The site on this target poses a mixed chemical problem. Exposed strands offer a greasy surface of leucine, valine and tryptophan, but acidic side chains sit among and beside these residues, and nearby loops add glycine and proline. A binder has to cover the greasy part without stranding polar groups, and it has to live with the negative charge. The target is a PKD domain-containing protein from Agromyces, and the binder is a nanobody, which reaches its target mainly through three loops, CDR1, CDR2 and CDR3. Everything below is computed, not measured: each mutant is judged from a modelled complex and the score given to its interface.

Target sequence: MQRSQPRPEPVGEFDSDEAEPDAPARPTAPPSDLCSPLDLADCVFVGAEPEPAPAGEPAVTMRDIASFRPGAPGNAMEPSGWAVVGLPANFMAEASVQTRSGTLLGRSAEVRFHPVGYRWTHSDGAAVQASAPGATWEQLGQAEFTATATSHAYAASGEYTVDLTVVYVAEYRFDGSVWRWIDGTLSVPGAPQSVLVGEFDTVLVTGDCHAAPDGPGC
Starting nanobody: QVQLVESGGGLVQAGGSLRLSCAASGATSTLRLVTWFRQAPGKEREFVAAVGTLLGITTYLPSVKGRFTISRDNAKNTVYLQMSSLKPEDTAVYYCGGARRITLFGPELYDYWGQGTQVTVSS

Predicted starting complex, target first:
């Protein structure tokens, strides 16, 4: 599976509030008994809305829709670009439902991609998997530097990278017909996030927030 | 011991550009972070930008992100601050700090300092 590069634009939020005006019922992350969070590549879809391919027509595969691939997901964090040794940093994916138009098996078609799984791979060897993209500490209603479902705490100071992979399920339709599921999943990597991880010092706790406005205790 | 020497300051009109240099000498292999701070008259020292010495990972003060770029040249043991779209509020003495471990933002955590270079941005 191929990926689009995310833009290197400013970050700040894990999810653009670019909701479709009347979003249809969509497949959610599969129930845990049908899909392991540790191995999202083989998840079985259990959506109820789209129909199977009609009898007598070839099934559309993920290979058939390669040219429709979704845009690269955003890979954001807070604090932005840095973390404190031993304290959680919070990671968020920017991925949304995306509809792409094009030619599928010689016919005009739309393909709609739904993000259903997220994996962060940290260069310290840790991996974090989630069924949701994450949210800021403020959106979650919790204190900064506390653990979230998508957080990570680094044990040592240093320079680290974090890779995001978003897992999509997809559905297609020809020229305004009904939506039909495509079997399987598509994994799309985002751009790596870079993290400077440093030791926390008493200067930050004594209120020197001017020099470090995003620092702990500010 | 590490010695840091800043250069490249001067007078420039708003909207202009300058490149500051921080030349390091001595036991430079012990550095893990090189950081630019600035201090305007009557104000506290302010973090501007930092670069890690192993992978070159950077971080920036939000108000300068997109206008300033920190970079390094390992062959010359020199760290640069390319400043563009300069504003009068960027007027300050710019200091280069070096640390043997990555430390976040506080100037008291740095092991080595240069003498500073003046940047003046006129209206």
């Amino acid at each position: 599976m191929q990926r689009s590069q995310p833009r290197p634009e400013p970050v700040g939020e894990f999810d653009s509030d670019e909701a479709e005006p009347d979003a249809p019922a969509r497949p959610t992350a599969p129930p845990s008994d049908l899909c392991s969070p540790l191995d999202l590549a083989d998840c079985v879809f259990v959506g109820a809305e789209p129909e199977p391919a009609p009898a007598g027509e070839p099934a559309v595969t993920m290979r058939d829709i390669a040219s429709f691939r979704p845009g690269a997901p955003g890979n954001a964090m807070e604090p932005s670009g840095w973390a404190v040794v031993g304290l959680p940093a919070n990671f968020m994916a920017e991925a949304s439902v995306q509809t792409r138009s094009g030619t599928l098996l010689g016919r005009s078609a739309e393909v709609r991609f739904h993000p259903v799984g997220y994996r962060w791979t940290h260069s310290d060897g840790a991996a974090v998997q989630a069924s949701a993209p994450g949210a800021t500490w403020e959106q979650l209603g919790q204190a900064e530097f506390t653990a979230t479902a998508t957080s990570h705490a680094y044990a040592a100071s240093g320079e680290y990278t974090v890779d995001l992979t978003v897992v999509y399920v997809a559905e297609y339709r020809f020229d305004g017909s009904v939506w039909r599921w495509i079997d399987g999943t598509l994994s799309v990597p985002g751009a790596p996030q870079s993290v400077l991880v440093g030791e926390f010092d008493t200067v930050l706790v004594t209120g020197d927030c001017h020099a470090a406005p995003d620092g702990p205790g500010c | 011991q590490v010695q840091l020497v800043e250069s490249g300051g001067g007078l420039v009109q708003a909207g202009g550009s300058l490149r500051l240099s921080c030349a390091a000498s001595g036991a430079t292999s012990t550095l893990r972070l090189v950081t630019w701070f600035r201090q305007a008259p009557g104000k506290e020292r302010e973090f501007v930008a930092a670069v890690g010495t192993l992978l070159g990972i950077t971080t920036y003060l939000p108000s300068v992100k997109g206008r300033f770029t920190i970079s390094r040249d390992n062959a010359k043991n020199t760290v640069y601050l390319q400043m563009s779209s300069l504003k009068p509020e960027d007027t300050a003495v710019y200091y280069c700090g070096g640390a043997r471990r990555i430390t976040l933002f506080g100037p008291e955590l740095y092991d080595y300092w240069g003498q500073g270079t003046q940047v003046t941005v006129s209206s």

Residues are numbered sequentially along each chain as shown, not by an antibody scheme. In the starting model, CDR2 runs alongside the target's Glu159, with backbone hydrogen bonds from binder residues 53 to 57. Ile57 also lies against the target's Tyr160, Ser194, Val195 and Leu196. In CDR3, Ile102 shares a backbone-to-backbone hydrogen bond with the target's Glu199, Arg101 forms a salt bridge with that same residue, and Leu104 and Phe105 cover the target's Trp82.

The first mutation is Thr103 to Val, in CDR3. Thr103 only grazes the target's Glu199. The mutant comes out ahead in the prediction and becomes the working design. Val103 makes the same light contact, while its neighbour Leu104 gains a backbone-to-backbone hydrogen bond with Glu199. Perhaps a less polar side chain suits this spot better, since valine takes away threonine's hydroxyl.

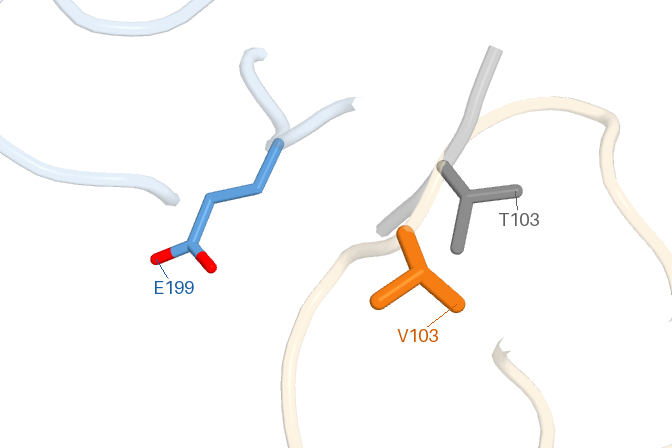
Close-up of Thr103 to Val near the target's Glu199, with the old side chain in gray, the new one in orange and the target's residues in blue. Each close-up shows one of several predicted models, with close polar atoms joined by dashes; only those that persist from model to model count as bonds in the text.

The next mutant carries two mutations, Leu33 to Ile in CDR1 and Ile102 to Met in CDR3. Leu33 has a marginal contact with the target's Leu196; Ile102 sits against Gly158, Val197 and Gly198 and keeps its backbone pairing with Glu199. By the score this mutant is superior, and both mutations are carried forward. Ile33 now has no steady contact with the target. Met102 keeps the backbone pairing and spreads over Ser157, Gly158, Glu159, Leu196 and Gly198, while Leu104 reaches Leu196 but loses its own hydrogen bond to Glu199. Methionine's longer side chain may explain the wider coverage, but this pair alone cannot say which mutation matters.

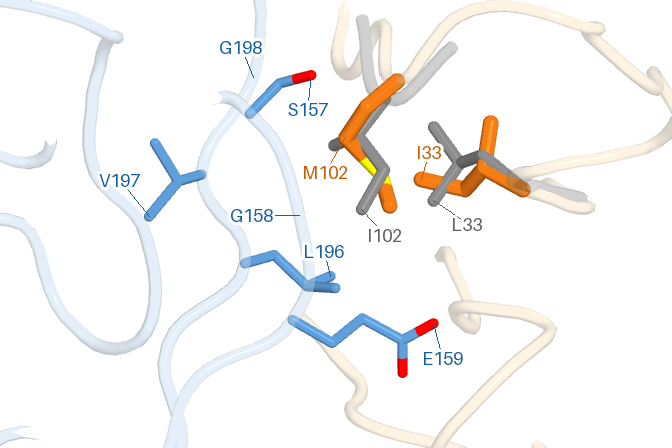
Close-up of Leu33 to Ile and Ile102 to Met, with the target's Ser157, Gly158, Glu159, Leu196, Val197 and Gly198.

Now consider Ile57 to Met, in the middle of CDR2's contact. Ile57 hydrogen-bonds to the target's Glu159 through its backbone and nestles against Glu159, Tyr160, Ser194 and Leu196. The mutant falls far behind in the prediction, so the working design stands. The model no longer settles on a trustworthy arrangement of the complex, leaving no contacts to read for Met57. A plausible reason is shape: methionine is greasy too, but long and unbranched where isoleucine is compact.

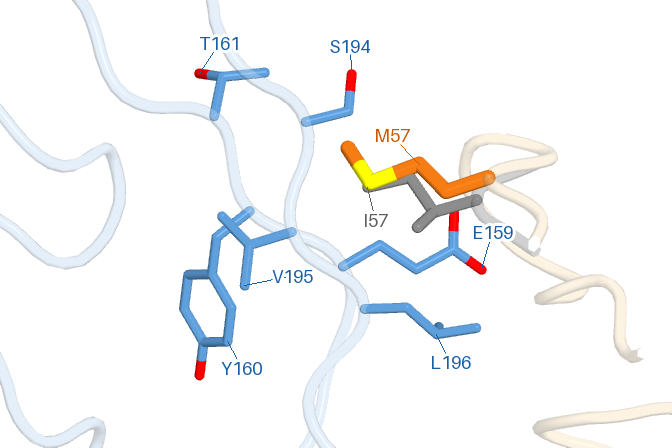
Close-up of Ile57 to Met, with the target's Glu159, Tyr160, Thr161, Ser194, Val195 and Leu196.

Another mutant has Ile57 to Met together with Thr58 to Val, the next residue along CDR2. Thr58 makes only a slight contact with the target's Leu196; Ile57 has the contacts just described. This one is also far inferior by the score and is set aside. Again the binder's placement cannot be trusted. Val58 does not rescue Met57, though its own effect remains unknown.

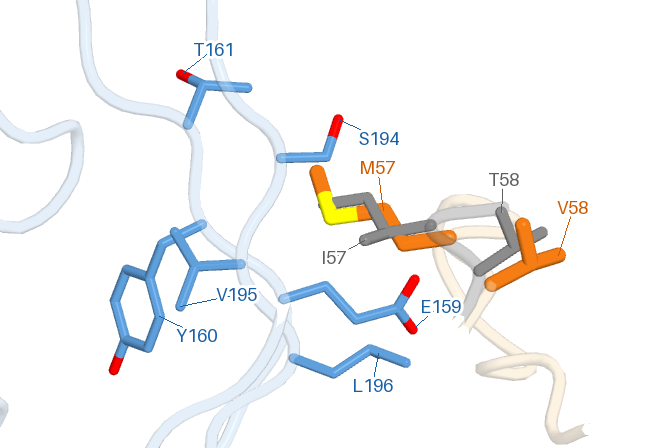
Close-up of Ile57 to Met and Thr58 to Val, with the target's Glu159, Tyr160, Thr161, Ser194, Val195 and Leu196.

Gly52 to Ala adds a single methyl group in CDR2, where Gly52 lightly touches the target's Glu159 and Leu196. The mutant comes out far behind, and the working design does not change. No reliable placement is left to inspect. The likely trouble is room: glycine has no side chain, and even a methyl may be too much here.

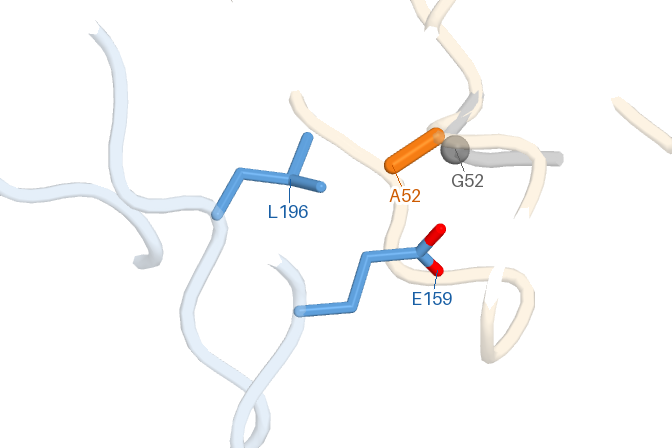
Close-up of Gly52 to Ala, laid onto the earlier design's pose, with the target's Glu159 and Leu196.

The next mutant pairs Gly52 to Asp with Leu104 to Ile in CDR3. Gly52 has the same light contacts as before, and Leu104 lies against the target's Trp82, Leu196 and Gly198. By the score the pair is far inferior and is not kept. The modelled complex loses its definition at both positions. Aspartate brings bulk and also a negative charge close to the target's Glu159, either of which could hurt, but the share due to Ile104 cannot be separated.

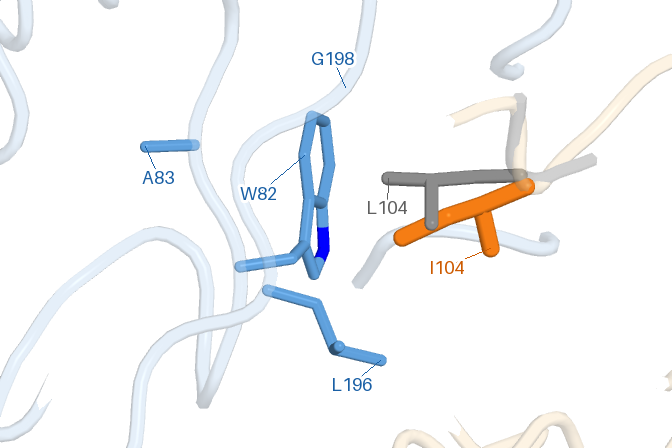
Close-up of Leu104 to Ile, laid onto the earlier design's pose, with the target's Trp82, Ala83, Leu196 and Gly198.

Gly52 to His places a larger, aromatic ring at the same CDR2 position, again beside the target's Glu159 and Leu196. In the prediction it lands far behind the working design, which is retained. As with alanine, the complex is not modelled with confidence. Histidine is polar and can carry positive charge, so nearness to an acidic residue does not make up for what is probably a lack of space.

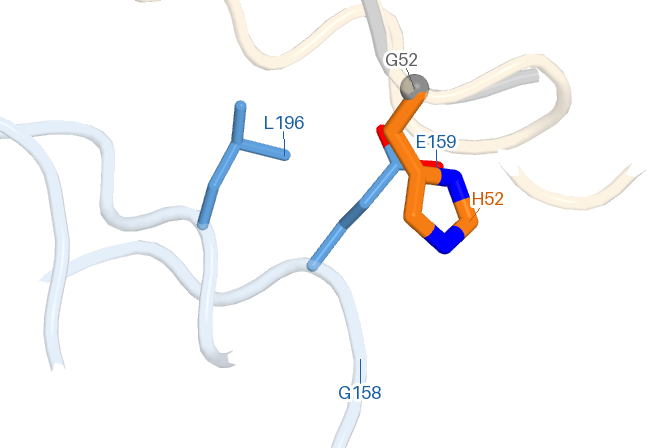
Close-up of Gly52 to His, laid onto the earlier design's pose, with the target's Gly158, Glu159 and Leu196.

Phe105 to Tyr adds one hydroxyl to a CDR3 ring that rests on the target's Trp82, Leu204, Pro216 and Gly217. Far inferior by the score, the mutant is dropped. The prediction gives no dependable position for Tyr105. Its ring is still aromatic, so the suspect is the added polar group, which may be poorly accommodated among mostly greasy neighbours.

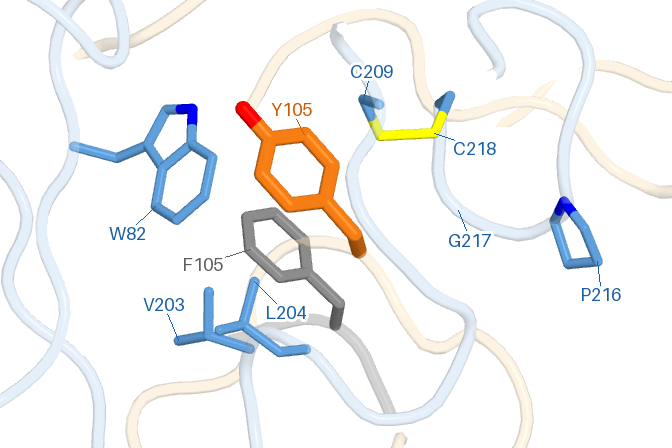
Close-up of Phe105 to Tyr, with the target's Trp82, Val203, Leu204, Cys209, Pro216, Gly217 and Cys218.

Ile57 to Leu returns to the centre of CDR2, where Ile57 touches the target's Glu159, Tyr160, Ser194 and Leu196. Leucine has the same atoms as isoleucine, branched at a different point. Even so, the mutant comes out far behind, and Ile57 stays. The binder once more lacks a confident placement. Because size and greasiness are matched here, the result favours side-chain shape as the explanation, in line with the methionine mutants.

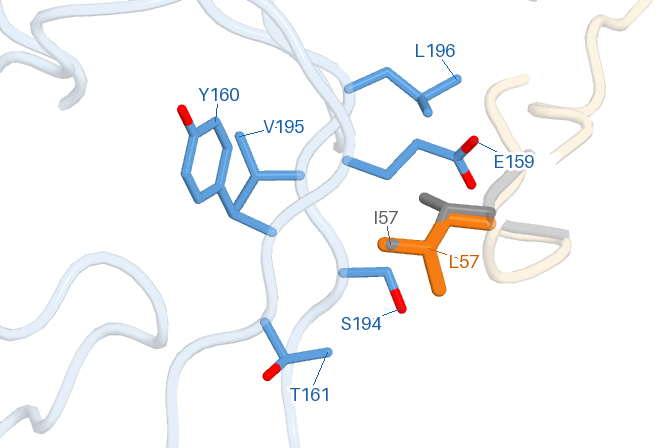
Close-up of Ile57 to Leu, with the target's Glu159, Tyr160, Thr161, Ser194, Val195 and Leu196.

Leu55 to Tyr changes a CDR2 residue that both hydrogen-bonds to the target's Glu159 through its backbone and lays its side chain against it. The mutant is inferior by the score, though not drastically, and is not adopted. Tyr55 keeps both contacts, so the contact pattern does not explain the drop.

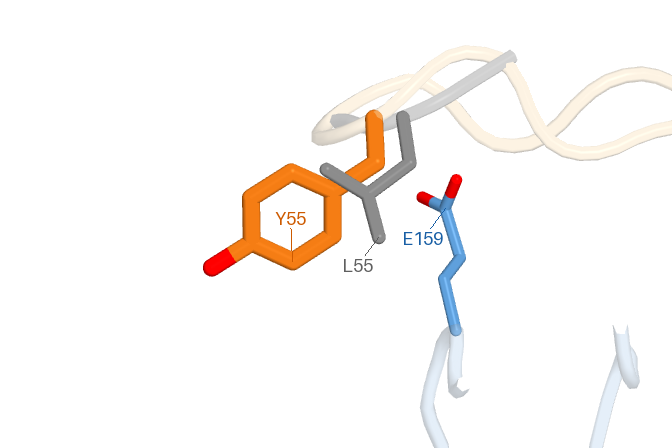
Close-up of Leu55 to Tyr beside the target's Glu159.

Gly106 to Ser gives a small polar side chain to a CDR3 residue that just brushes the target's Leu204. This mutant is ahead of the working design in the prediction and replaces it. Ser106 now lightly meets the target's Asp201 instead. A small polar group beside an acidic residue is chemically reasonable, but so slight a contact hardly accounts for the gain.

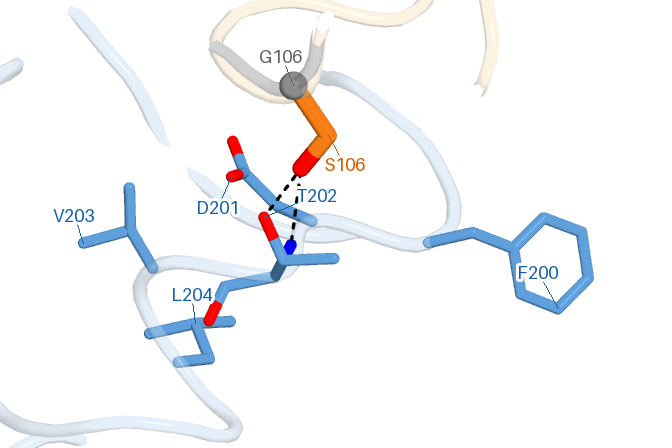
Close-up of Gly106 to Ser, with the target's Phe200, Asp201, Thr202, Val203 and Leu204.

Met102 to Ile reverses one half of the earlier double mutation, with Ile33 left in place. Met102 covers the target's Ser157, Gly158 and Glu159 and pairs with Glu199 through its backbone. The mutant comes out behind, so Met102 remains. Ile102 keeps the backbone pairing but touches only Gly158 and Gly198. Phe105 gains contacts with the target's Phe200 and Leu204, while the binder's Glu108 comes near Asp201, a like charge. The shorter side chain's reduced reach is a likely cause, and the comparison supports methionine at 102 in its own right.

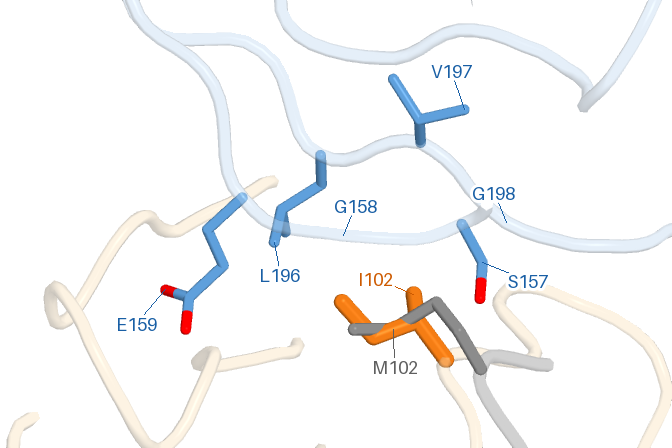
Close-up of Met102 to Ile, with the target's Ser157, Gly158, Glu159, Leu196, Val197 and Gly198.

Val103 to Asn puts a polar amide at a CDR3 position whose side chain currently has no steady contact with the target. The mutant is far inferior by the score and goes no further. The model cannot place it reliably. With no contact to lose, the cause is unclear, though the result agrees with the earlier gain from threonine to valine in disfavouring polarity here.

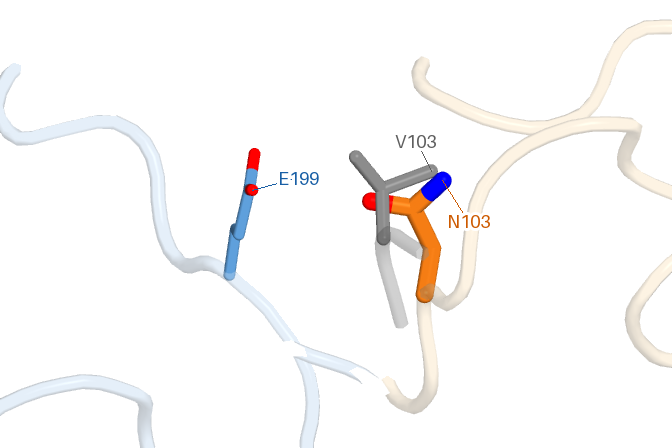
Close-up of Val103 to Asn near the target's Glu199.

Met102 to Ala trims the side chain that covers the target's Ser157, Gly158 and Glu159. It finishes far behind in the prediction, leaving the working design as it was. No confident complex remains. Alanine is too short to cover the same surface, which probably matters more than the backbone pairing that any residue could in principle offer.

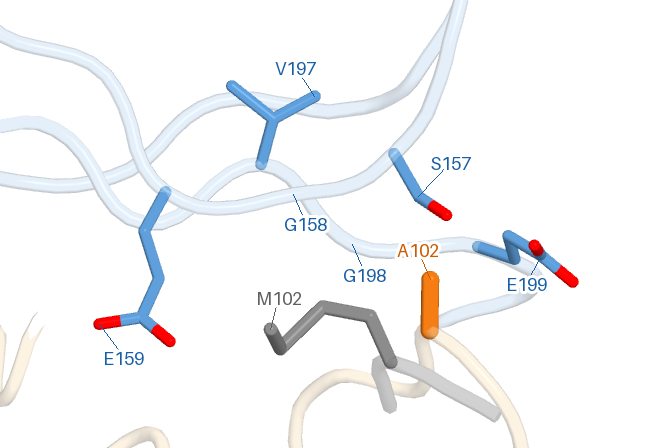
Close-up of Met102 to Ala, laid onto the earlier design's pose, with the target's Ser157, Gly158, Glu159, Val197, Gly198 and Glu199.

Leu55 to Gln and Met102 to Gly come together in the next mutant. Leu55 sits on the target's Glu159, and Met102 has the contacts listed above. The double mutant is far inferior by the score and is rejected, its binding arrangement unresolved. Removing the whole side chain at 102 fits the trend seen with alanine, but the part played by Gln55 cannot be told apart.

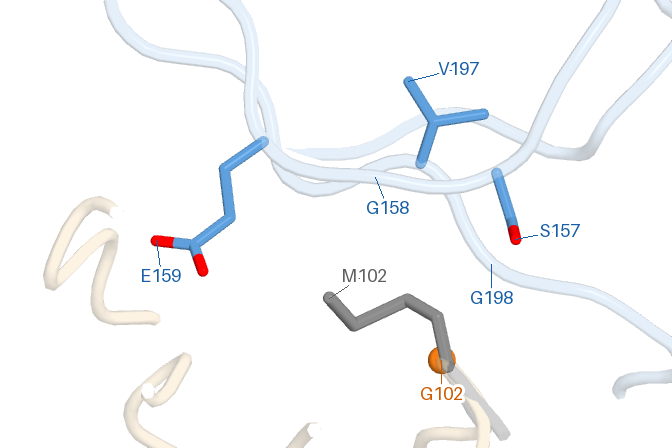
Close-up of Met102 to Gly, laid onto the earlier design's pose, with the target's Ser157, Gly158, Glu159, Val197 and Gly198.

Gly52 to Val sets a compact, greasy side chain at the CDR2 position that brushes the target's Glu159 and Leu196. The prediction puts this mutant far behind, and Gly52 is kept. Here too the complex is poorly defined. Valine is uncharged and greasy, so polarity is not needed to explain the failure; added bulk is enough.

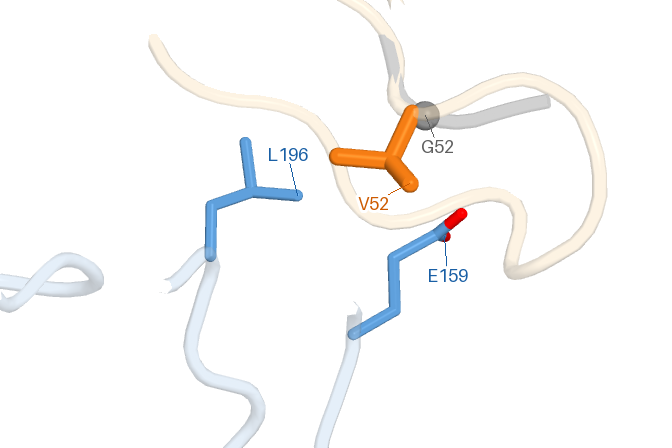
Close-up of Gly52 to Val, laid onto the earlier design's pose, with the target's Glu159 and Leu196.

Leu54 to Glu introduces a negative charge in CDR2, where Leu54 hydrogen-bonds to the target's Glu159 through its backbone. The mutant is superior by the score and becomes the working design. Glu54 keeps that backbone bond, yet its side chain lies near Glu159, a like charge, and Arg101 loses its salt bridge with Glu199. Neither change would be expected to help, so the contacts leave the gain unexplained.

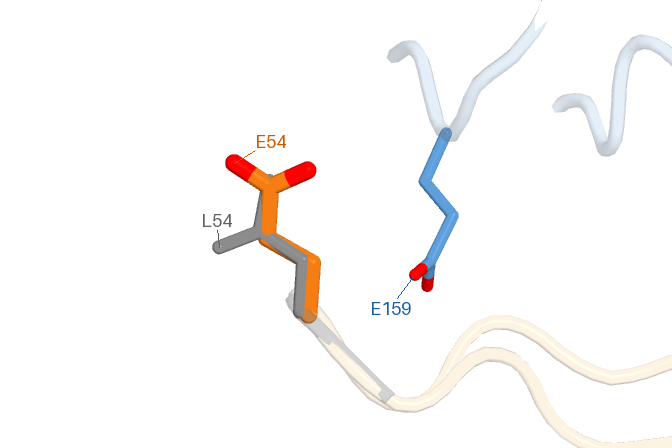
Close-up of Leu54 to Glu beside the target's Glu159.

This last mutant is the best design overall, and the prediction places it far ahead of the starting nanobody. It carries Ile33, Glu54, Met102, Val103 and Ser106.

Final nanobody: QVQLVESGGGLVQAGGSLRLSCAASGATSTLRIVTWFRQAPGKEREFVAAVGTELGITTYLPSVKGRFTISRDNAKNTVYLQMSSLKPEDTAVYYCGGARRMVLFSPELYDYWGQGTQVTVSS

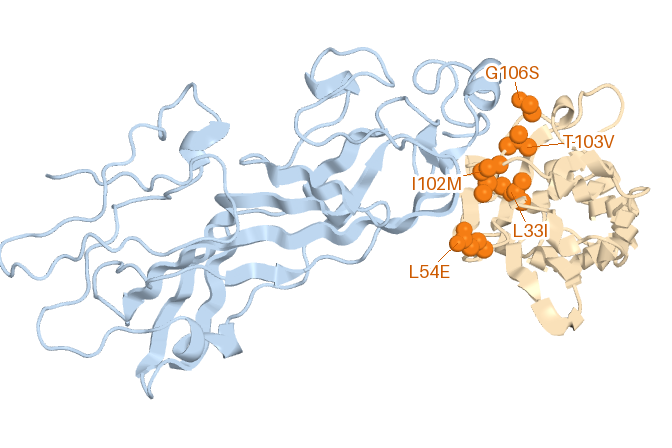
The whole final complex, with the target in pale blue, the binder in pale orange and the side chains that differ from the start as orange spheres.

What does this target want from a binder? The predictions favor a CDR2 that follows the target's Glu159 with its backbone, from residue 53 to 57. Within it, position 52 should stay glycine: alanine, histidine and valine each fail alone, and aspartate fails in a pair. Position 57 calls for isoleucine, since even leucine is not tolerated. Leucine is the better choice at 55 than tyrosine, while glutamate is favored at 54 for reasons the contacts do not reveal.

In CDR3, position 102 wants a long, greasy side chain. Methionine outranks isoleucine there, and alanine does far worse. Position 103 prefers valine to threonine or asparagine, and 105 needs phenylalanine's plain aromatic ring against the target's Trp82, Pro216 and Gly217. Serine is modestly supported at 106 by a single comparison. Leu104 covers Trp82 and Leu196 and is sensibly kept, although its replacement was seen only alongside a change at 52. The value of Ile33 is likewise unproven by itself.

The main things to avoid are any side chain at 52, reshaping at 57, shortening at 102 and added polarity at 103 or 105. Charge is a less reliable guide: the best-scoring design does without the Arg101 salt bridge and tolerates a glutamate near Glu159.